Designing a minibinder against a head-tail adaptor protein

The target is a head-tail adaptor protein, a kind of protein that helps join a bacteriophage's head to its tail.

Target sequence: MASKGGAGRLTERVSLYKRGELVDEYGNTQTDWILQFEAAAGYQHLRGGETVMAARLTNKHPVVVRLRTSTAARQVTADWKLTDKRTGVEYAIKDVTHEVDRQYIDLLCERGVAI

Its binding site spans several strands and a neighboring helix and loops, where a 94-residue minibinder rests its third and fourth helices and the loop between them.

Starting binder: GPRAAVEALIRALPPEERALLTPEVQALIVRFDLQLWDAIQDPDGPFGPRPSDAWWLHQAEALIRMMVEAQREEEERRRRAAGGEGGEAARRRQ

Modelled complex:
């Protein structure tokens, strides 16, 4: 492994979902989240006590989630969501930024206050 | 510097949007953006090759929009609770 500190440390795993339509057992069309892919991810959170303050002040936590560029990851848009596979925590994707050199895709996400 | 840039973005908001951001929320926005700024300065940090200043400014703008939207949603929820069908029960309890 030749990764440097933070950039090479995509140590979390996420599942990415797109809104889509499914037909239920009665033939009705329902909208639902459809799994598109899973990926390694890195998170940039607020440090320490500022995470607690964000929860109190806004009922939302900002998080930047970094993915390695791939054919699947390039399809992500701001109307998707992702979940942390270990904890089940869900994040709504609010903005998608591609790096100039196209190695990474960065997602500005929000998480509701966890119970 | 980066702090002044974020504060300028907040001041540039329409007054009705800026009013949704309490001083405490504005401070949170600044702190998040400064932590991100520090993270991108370190070549051994979480972002490796340094993203551009334009990338960082875009993140700061996006965060502000996200927080404004969140505060609007909260105000709308409060308004509905105070005035809607479900709000009658909540008002009586309060």
């Amino acid at each position: 492994m030749a990764s440097k500190g933070g950039a090479g440390r995509l140590t979390e795993r996420v599942s990415l979902y797109k809104r889509g339509e499914l037909v239920d057992e009665y033939g009705n069309t329902q909208t639902d989240w459809i799994l598109q892919f899973e990926a390694a991810a890195g998170y940039q959170h607020l440090r320490g006590g500022e995470t607690v303050m964000a929860a109190r002040l806004t009922n939302k936590h900002p998080v930047v989630v970094r993915l390695r560029t791939s054919t699947a990851a390039r399809q992500v848009t701001a109307d998707w969501k992702l979940t942390d596979k270990r904890t089940g925590v869900e994040y709504a994707i609010k903005d998608v930024t591609h790096e100039v050199d196209r190695q990474y895709i960065d997602l500005l996400c929000e998480r509701g206050v966890a119970i | 510097g980066p702090r002044a840039a974020v504060e300028a973005l907040i001041r540039a908001l329409p007054p009705e949007e800026r009013a949704l951001l309490t001083p405490e929320v504005q401070a949170l926005i600044v702190r998040f953006d400064l932590q991100l700024w520090d993270a991108i300065q370190d070549p051994d940090g979480p972002f490796g090759p340094r993203p551009s200043d334009a990338w960082w400014l875009h993140q700061a703008e996006a965060l502000i929009r996200m927080m404004v939207e969140a505060q609007r949603e909260e105000e709308e929820r409060r308004r509905r609770a105070a005035g809607g069908e479900g709000g009658e029960a909540a008002r009586r309890r309060q």

On the target, nonpolar Leu46, Pro62 and Val64 lie among polar and charged residues such as Glu50, Lys94, Asp95 and Thr97. All structures and binding effects described here are predicted by computation, not measured in a laboratory. Edits always refer to the binder and are made on the current lead, initially the starting sequence.

Mutant 1. Problem: What does M66F do in helix 4? Solution: It is computed to be unfavorable and is dropped. Binder Met66 lies against target Pro62, Lys94 and Glu110, and phenylalanine keeps these partners while adding Lys60. Binder Arg31 loses target Met53, but other contacts form, so the contacts do not clearly explain the decline.

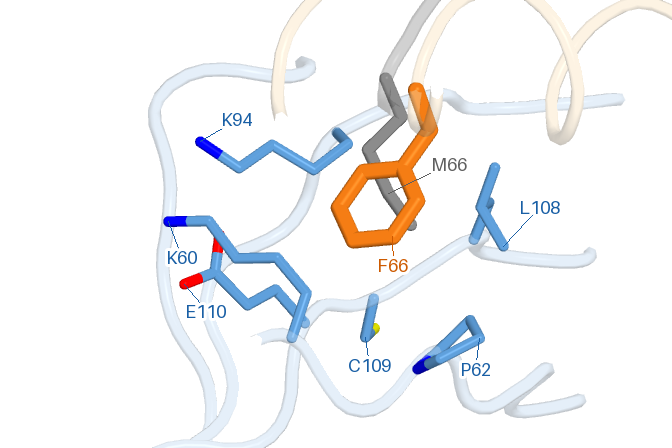
M66F, with the old side chain gray, the new one orange, and target residues including Lys60, Pro62, Lys94 and Glu110 blue. Only one of the repeated predictions is pictured each time, with dashes for its possible hydrogen bonds; the text goes by what most predictions agree on, which may be fewer bonds.

Mutant 2. Problem: How does L28A fare in helix 3? Solution: Computed binding goes down, so Leu28 stays. The leucine covers target Leu46 and Ala54, whereas alanine meets target Thr51 and Val52. A lone methyl group probably buries too little of this nonpolar surface.

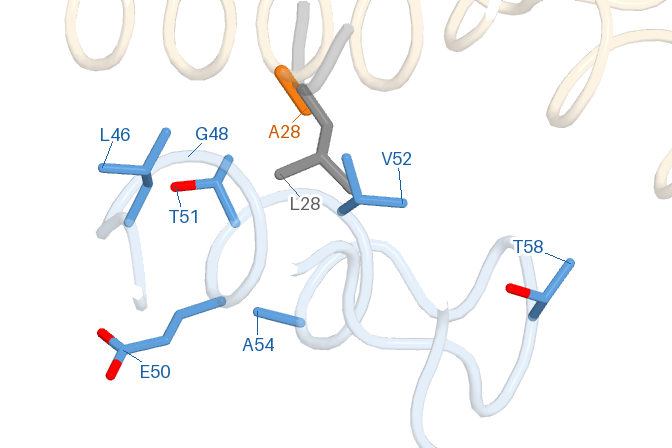
L28A near target Leu46, Thr51, Val52 and Ala54.

Mutant 3. Problem: What follows from Q59I in helix 4? Solution: The mutant is superior by the score and becomes the current lead. Binder Gln59 hydrogen-bonds to target Thr97, while isoleucine only grazes target Val64, Thr97 and Leu108. Binder His58 now bonds to that threonine, which may compensate for the missing amide.

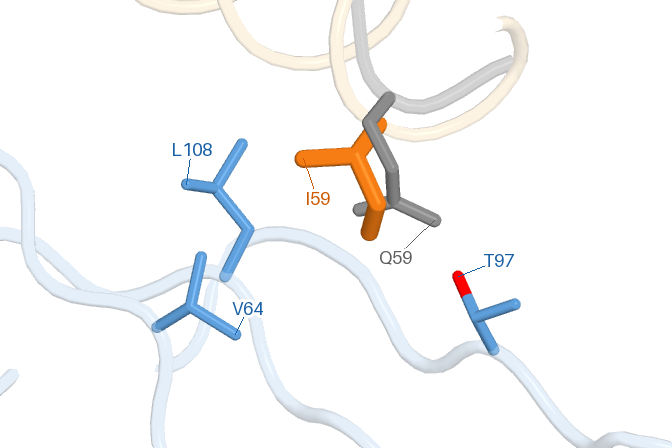
Q59I beside target Val64, Thr97 and Leu108.

Mutant 4. Problem: How does M66F behave with binder Ile59 present? Solution: It is predicted to be damaging, and Met66 remains. The ring trades target Pro62 for Lys60 while retaining Lys94, Leu108 and Glu110. Binder Leu28 and His58 lose packing, but contacts appear elsewhere, leaving the cause uncertain.

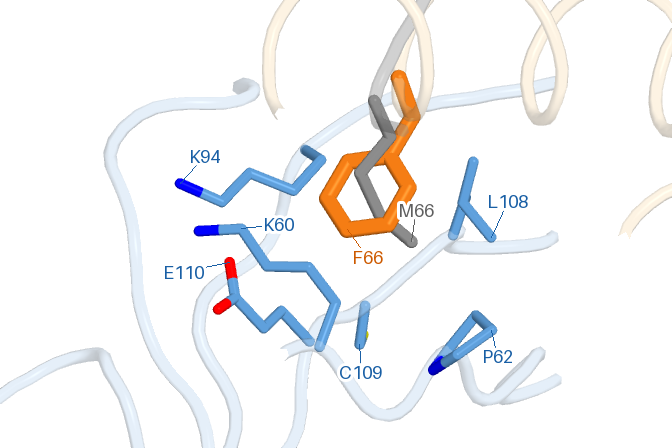
M66F among target Lys60, Pro62, Lys94, Leu108 and Glu110.

Mutant 5. Problem: What happens with R31Y and Q35H in helix 3? Solution: The pair is inferior by the score and is discarded. Tyrosine replaces binder Arg31's salt bridge to target Glu50 with a hydrogen bond. Histidine gives up binder Gln35's bond to the backbone of target Arg47 and merely brushes target Gln44. Either change in polar pairing could be responsible.

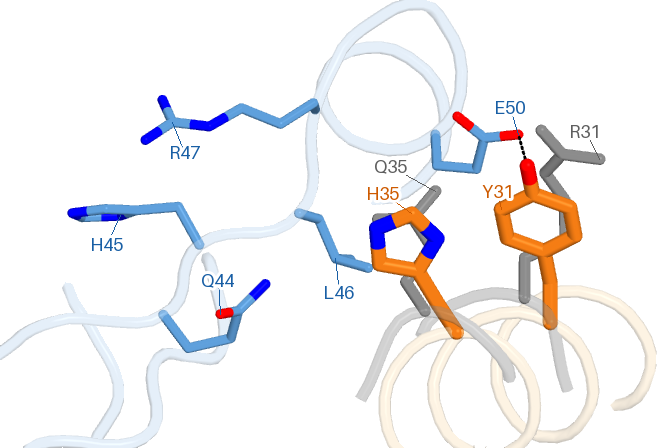
R31Y and Q35H with target Gln44, Arg47 and Glu50.

Mutant 6. Problem: What comes of P43M in the loop with I59Q and A62H in helix 4? Solution: Computed binding goes down sharply, and none is kept. In the current lead, binder Pro43 and Ile59 touch the target lightly, while Ala62 sits against target Asp95. Histidine might crowd that spot, but the mutant cannot be placed reliably enough to tell.

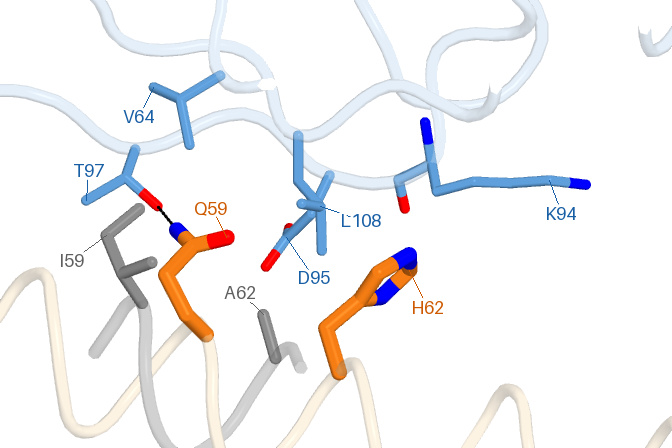
I59Q and A62H near target Val64, Asp95 and Thr97.

Mutant 7. Problem: How do L28F in helix 3 and L63A in helix 4 combine? Solution: They are computed to be unfavorable, so both leucines stay. Binder Phe28 adds target His61 and Pro62 to the leucine's partners. Binder Ala63 loses target Pro62 and scarcely reaches Leu108, while binder Phe32 leaves target Val63 and Val64. The larger ring may not make up for the packing lost around it.

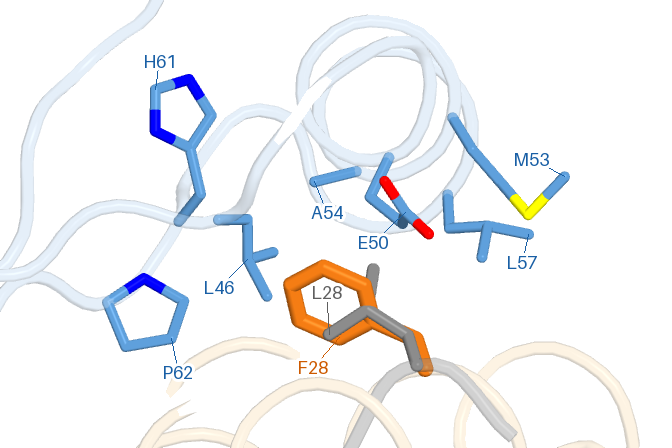
L28F with target Leu46, Ala54, His61 and Pro62.

Mutant 8. Problem: What do E24L and Q35W do in helix 3? Solution: They are predicted to be severely damaging and are dropped. Beforehand, binder Glu24 skims target Met53 and Leu57, and binder Gln35 bonds to the backbone of target Arg47. Bulky tryptophan may disrupt that bond, though no dependable model of the complex emerges and neither edit is isolated.

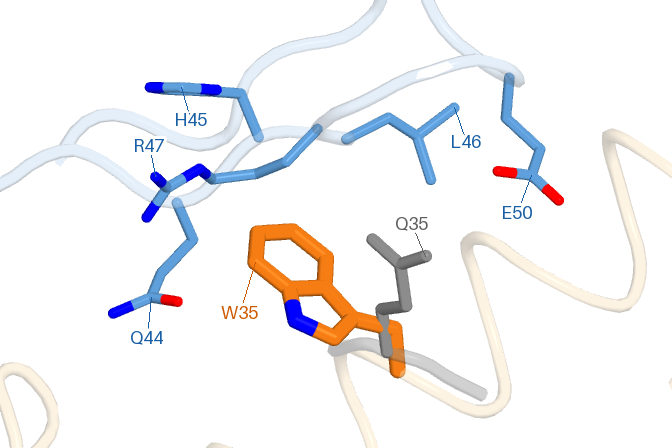
Q35W beside target Gln44, Leu46 and Arg47.

Mutant 9. Problem: What results from D33S in helix 3, P46L in the loop and M66F in helix 4? Solution: Computed binding goes up, and all three enter the current lead. Binder position 33 has no lasting target contact either way. Where proline made only glancing contact, binder Leu46 settles against target Gly42, Tyr43 and Arg66. Binder Phe66 gains target Lys60 but loses Pro62 and Leu108. Since M66F alone scores lower, the new loop packing is a plausible but unproven source of the gain.

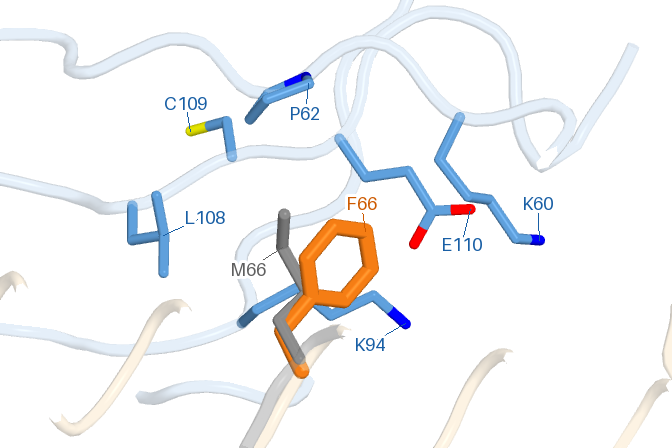
M66F near target Lys60, Lys94 and Glu110.

Mutant 10. Problem: What is the effect of F47D in the loop? Solution: The mutant is far inferior by the score, so Phe47 stays. The ring rests on target Gln44, Val64 and Arg66, whereas aspartate finds no stable partner. Despite the arginine's positive charge, this patch appears to favor a broad nonpolar face over a small acid.

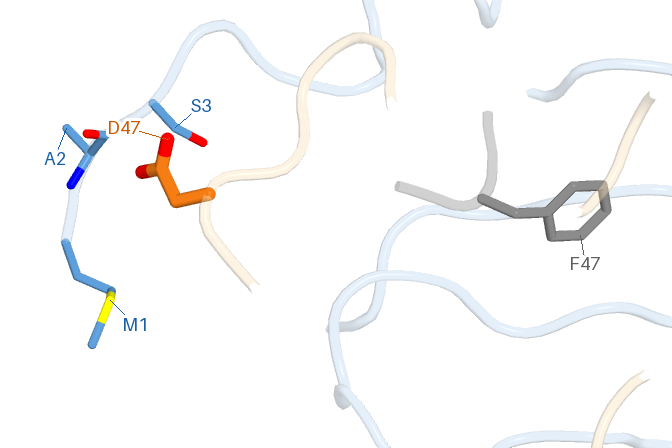
F47D, with the old binder laid onto the new pose, and target Met1, Ala2 and Ser3.

Mutant 11. Problem: How do F32V in helix 3, D44Y in the loop and H58N in helix 4 fare? Solution: The set is computed to be strongly unfavorable and is discarded. Shrinking binder Phe32 preserves contact with target Leu46 but forfeits Pro62 and Val64. Asparagine lacks binder His58's hydrogen bond to target Asp95, and binder position 44 remains peripheral. The helix edits seem the likelier causes.

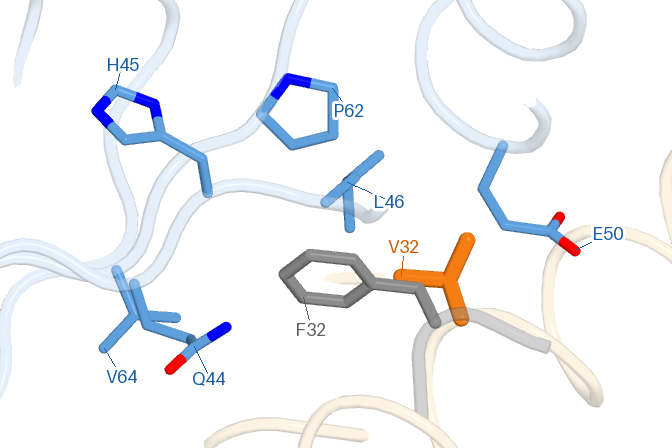
F32V with target Leu46, Pro62 and Val64.

Mutant 12. Problem: What about D44Y in the loop with F66K in helix 4? Solution: Computed binding goes down steeply, and the current lead stands. There, binder Asp44 lightly touches target Ser3, Lys4 and Arg9, and binder Phe66 meets target Lys60, Lys94 and Glu110. Removing an acid and adding a base near these positive groups could cause repulsion, but the mutant's placement is too uncertain to confirm this.

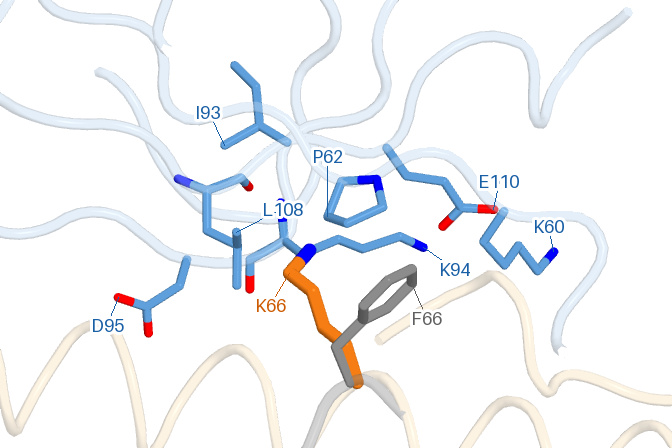
F66K laid onto the earlier design's pose, near target Lys60, Lys94 and Glu110.

Mutant 13. Problem: What follows from L46F in the loop and L63I in helix 4? Solution: Together they are predicted to be damaging, and neither is kept. Binder Phe46 adds target Gln44 to the leucine's contacts, while binder position 63 shifts from target Pro62 to Leu108. As in mutant 7, binder Phe32 also loses target Val64, suggesting that leucine's shape at position 63 supports the central packing.

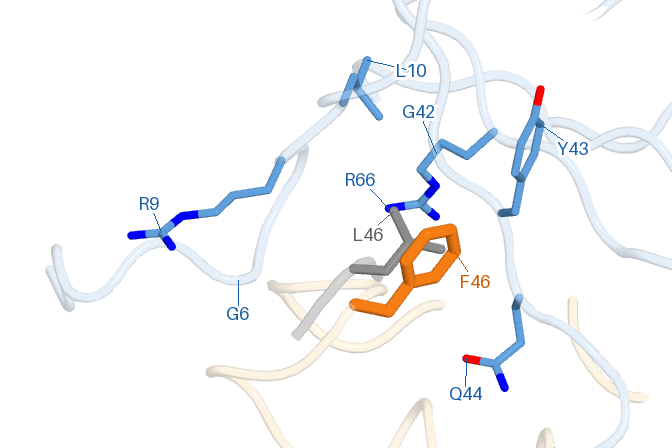
L46F beside target Gly42, Tyr43, Gln44 and Arg66.

Mutant 14. Problem: What happens with G1S at the amino terminus and I59Q in helix 4? Solution: The pair is predicted to be advantageous and joins the current lead. Binder position 1 has no consistent target contact before or after. Glutamine replaces isoleucine's packing against target Thr97 with a hydrogen bond, and binder Leu36 and Leu46 gain target Val64 and Gln44, respectively. Given mutant 3, the preference at position 59 may depend on the surrounding sequence, although G1S could also contribute.

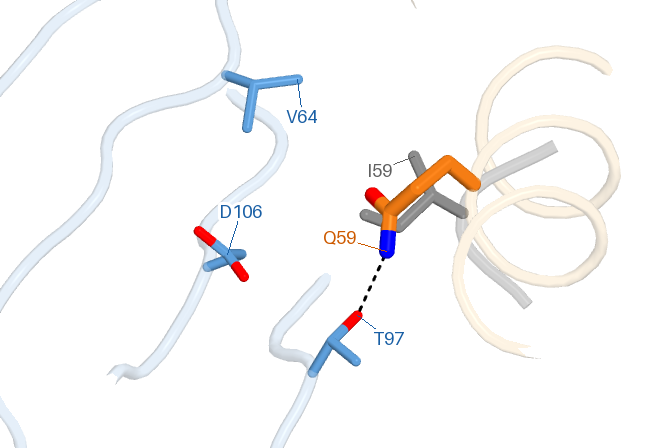
I59Q with target Val64, Thr97 and Asp106.

Mutant 15. Problem: How does A62K fare in helix 4? Solution: It is computed to be highly unfavorable, so Ala62 stays. Alanine lies against target Asp95, with which lysine could in principle pair, yet the mutant yields no trustworthy binding arrangement. There is probably too little room, which would also fit the histidine in mutant 6.

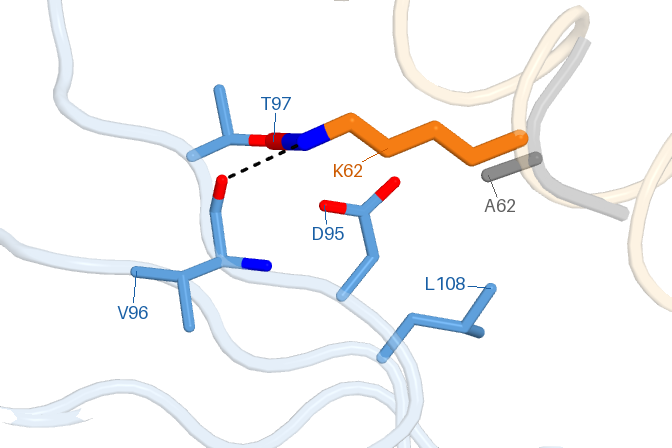
A62K near target Asp95, Val96 and Thr97.

Mutant 16. Problem: What do the loop edits L46Y and F47W do alongside A62R? Solution: By the score the result is greatly inferior, and all three are dropped. Binder Leu46 and Phe47 cover the strand surface around target Gln44 and Arg66, and binder Ala62 adjoins target Asp95. Their larger replacements cannot be positioned with confidence. Crowding at position 62 may suffice, so the loop edits cannot be judged separately.

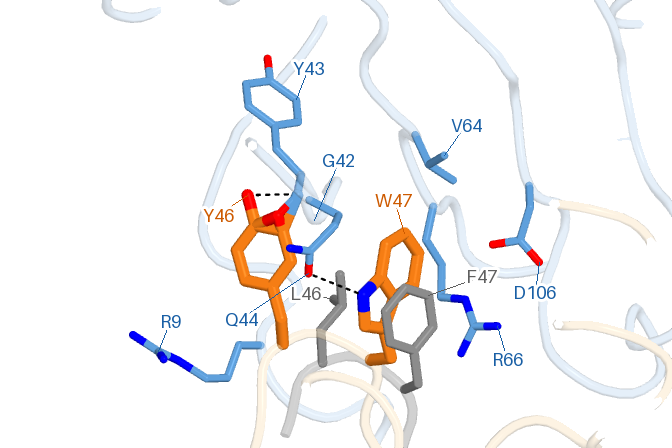
L46Y and F47W with target Tyr43, Gln44, Val64 and Arg66.

The best design overall is mutant 14, which differs from the start by G1S, D33S, P46L and M66F. It is far superior to the start by the score, and its interface is predicted with confidence.

Final binder: SPRAAVEALIRALPPEERALLTPEVQALIVRFSLQLWDAIQDPDGLFGPRPSDAWWLHQAEALIRFMVEAQREEEERRRRAAGGEGGEAARRRQ

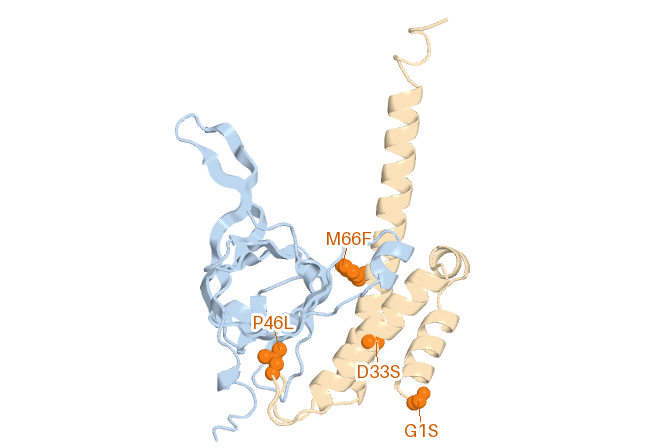
The final complex, with the target pale blue, the binder pale orange and side chains that differ from the start as orange spheres.

For this target, the predictions favor substantial nonpolar side chains at the center of the interface. Binder Phe32 and Leu63 cover target Leu46 and Pro62, while binder Leu28 meets the target's helix. In the binder's loop, Phe47 and probably Leu46 supply useful packing around target Gln44 and Arg66.

Around this center, the favored design uses matched polar groups. Binder Arg31 and Gln35 bond to the backbone of target Arg47, binder His58 and Gln59 bond to target Thr97, and binder His58 and Arg65 engage target Asp95. Support for most of these comes from combined edits or modelled contacts alone. The choices of glutamine or isoleucine at binder position 59, and methionine or phenylalanine at 66, remain tied to the accompanying edits.

The predictions argue most directly against shrinking binder Leu28 to alanine, putting an acid in place of Phe47, or replacing small Ala62 with a long side chain, even when the target offers an opposite charge nearby.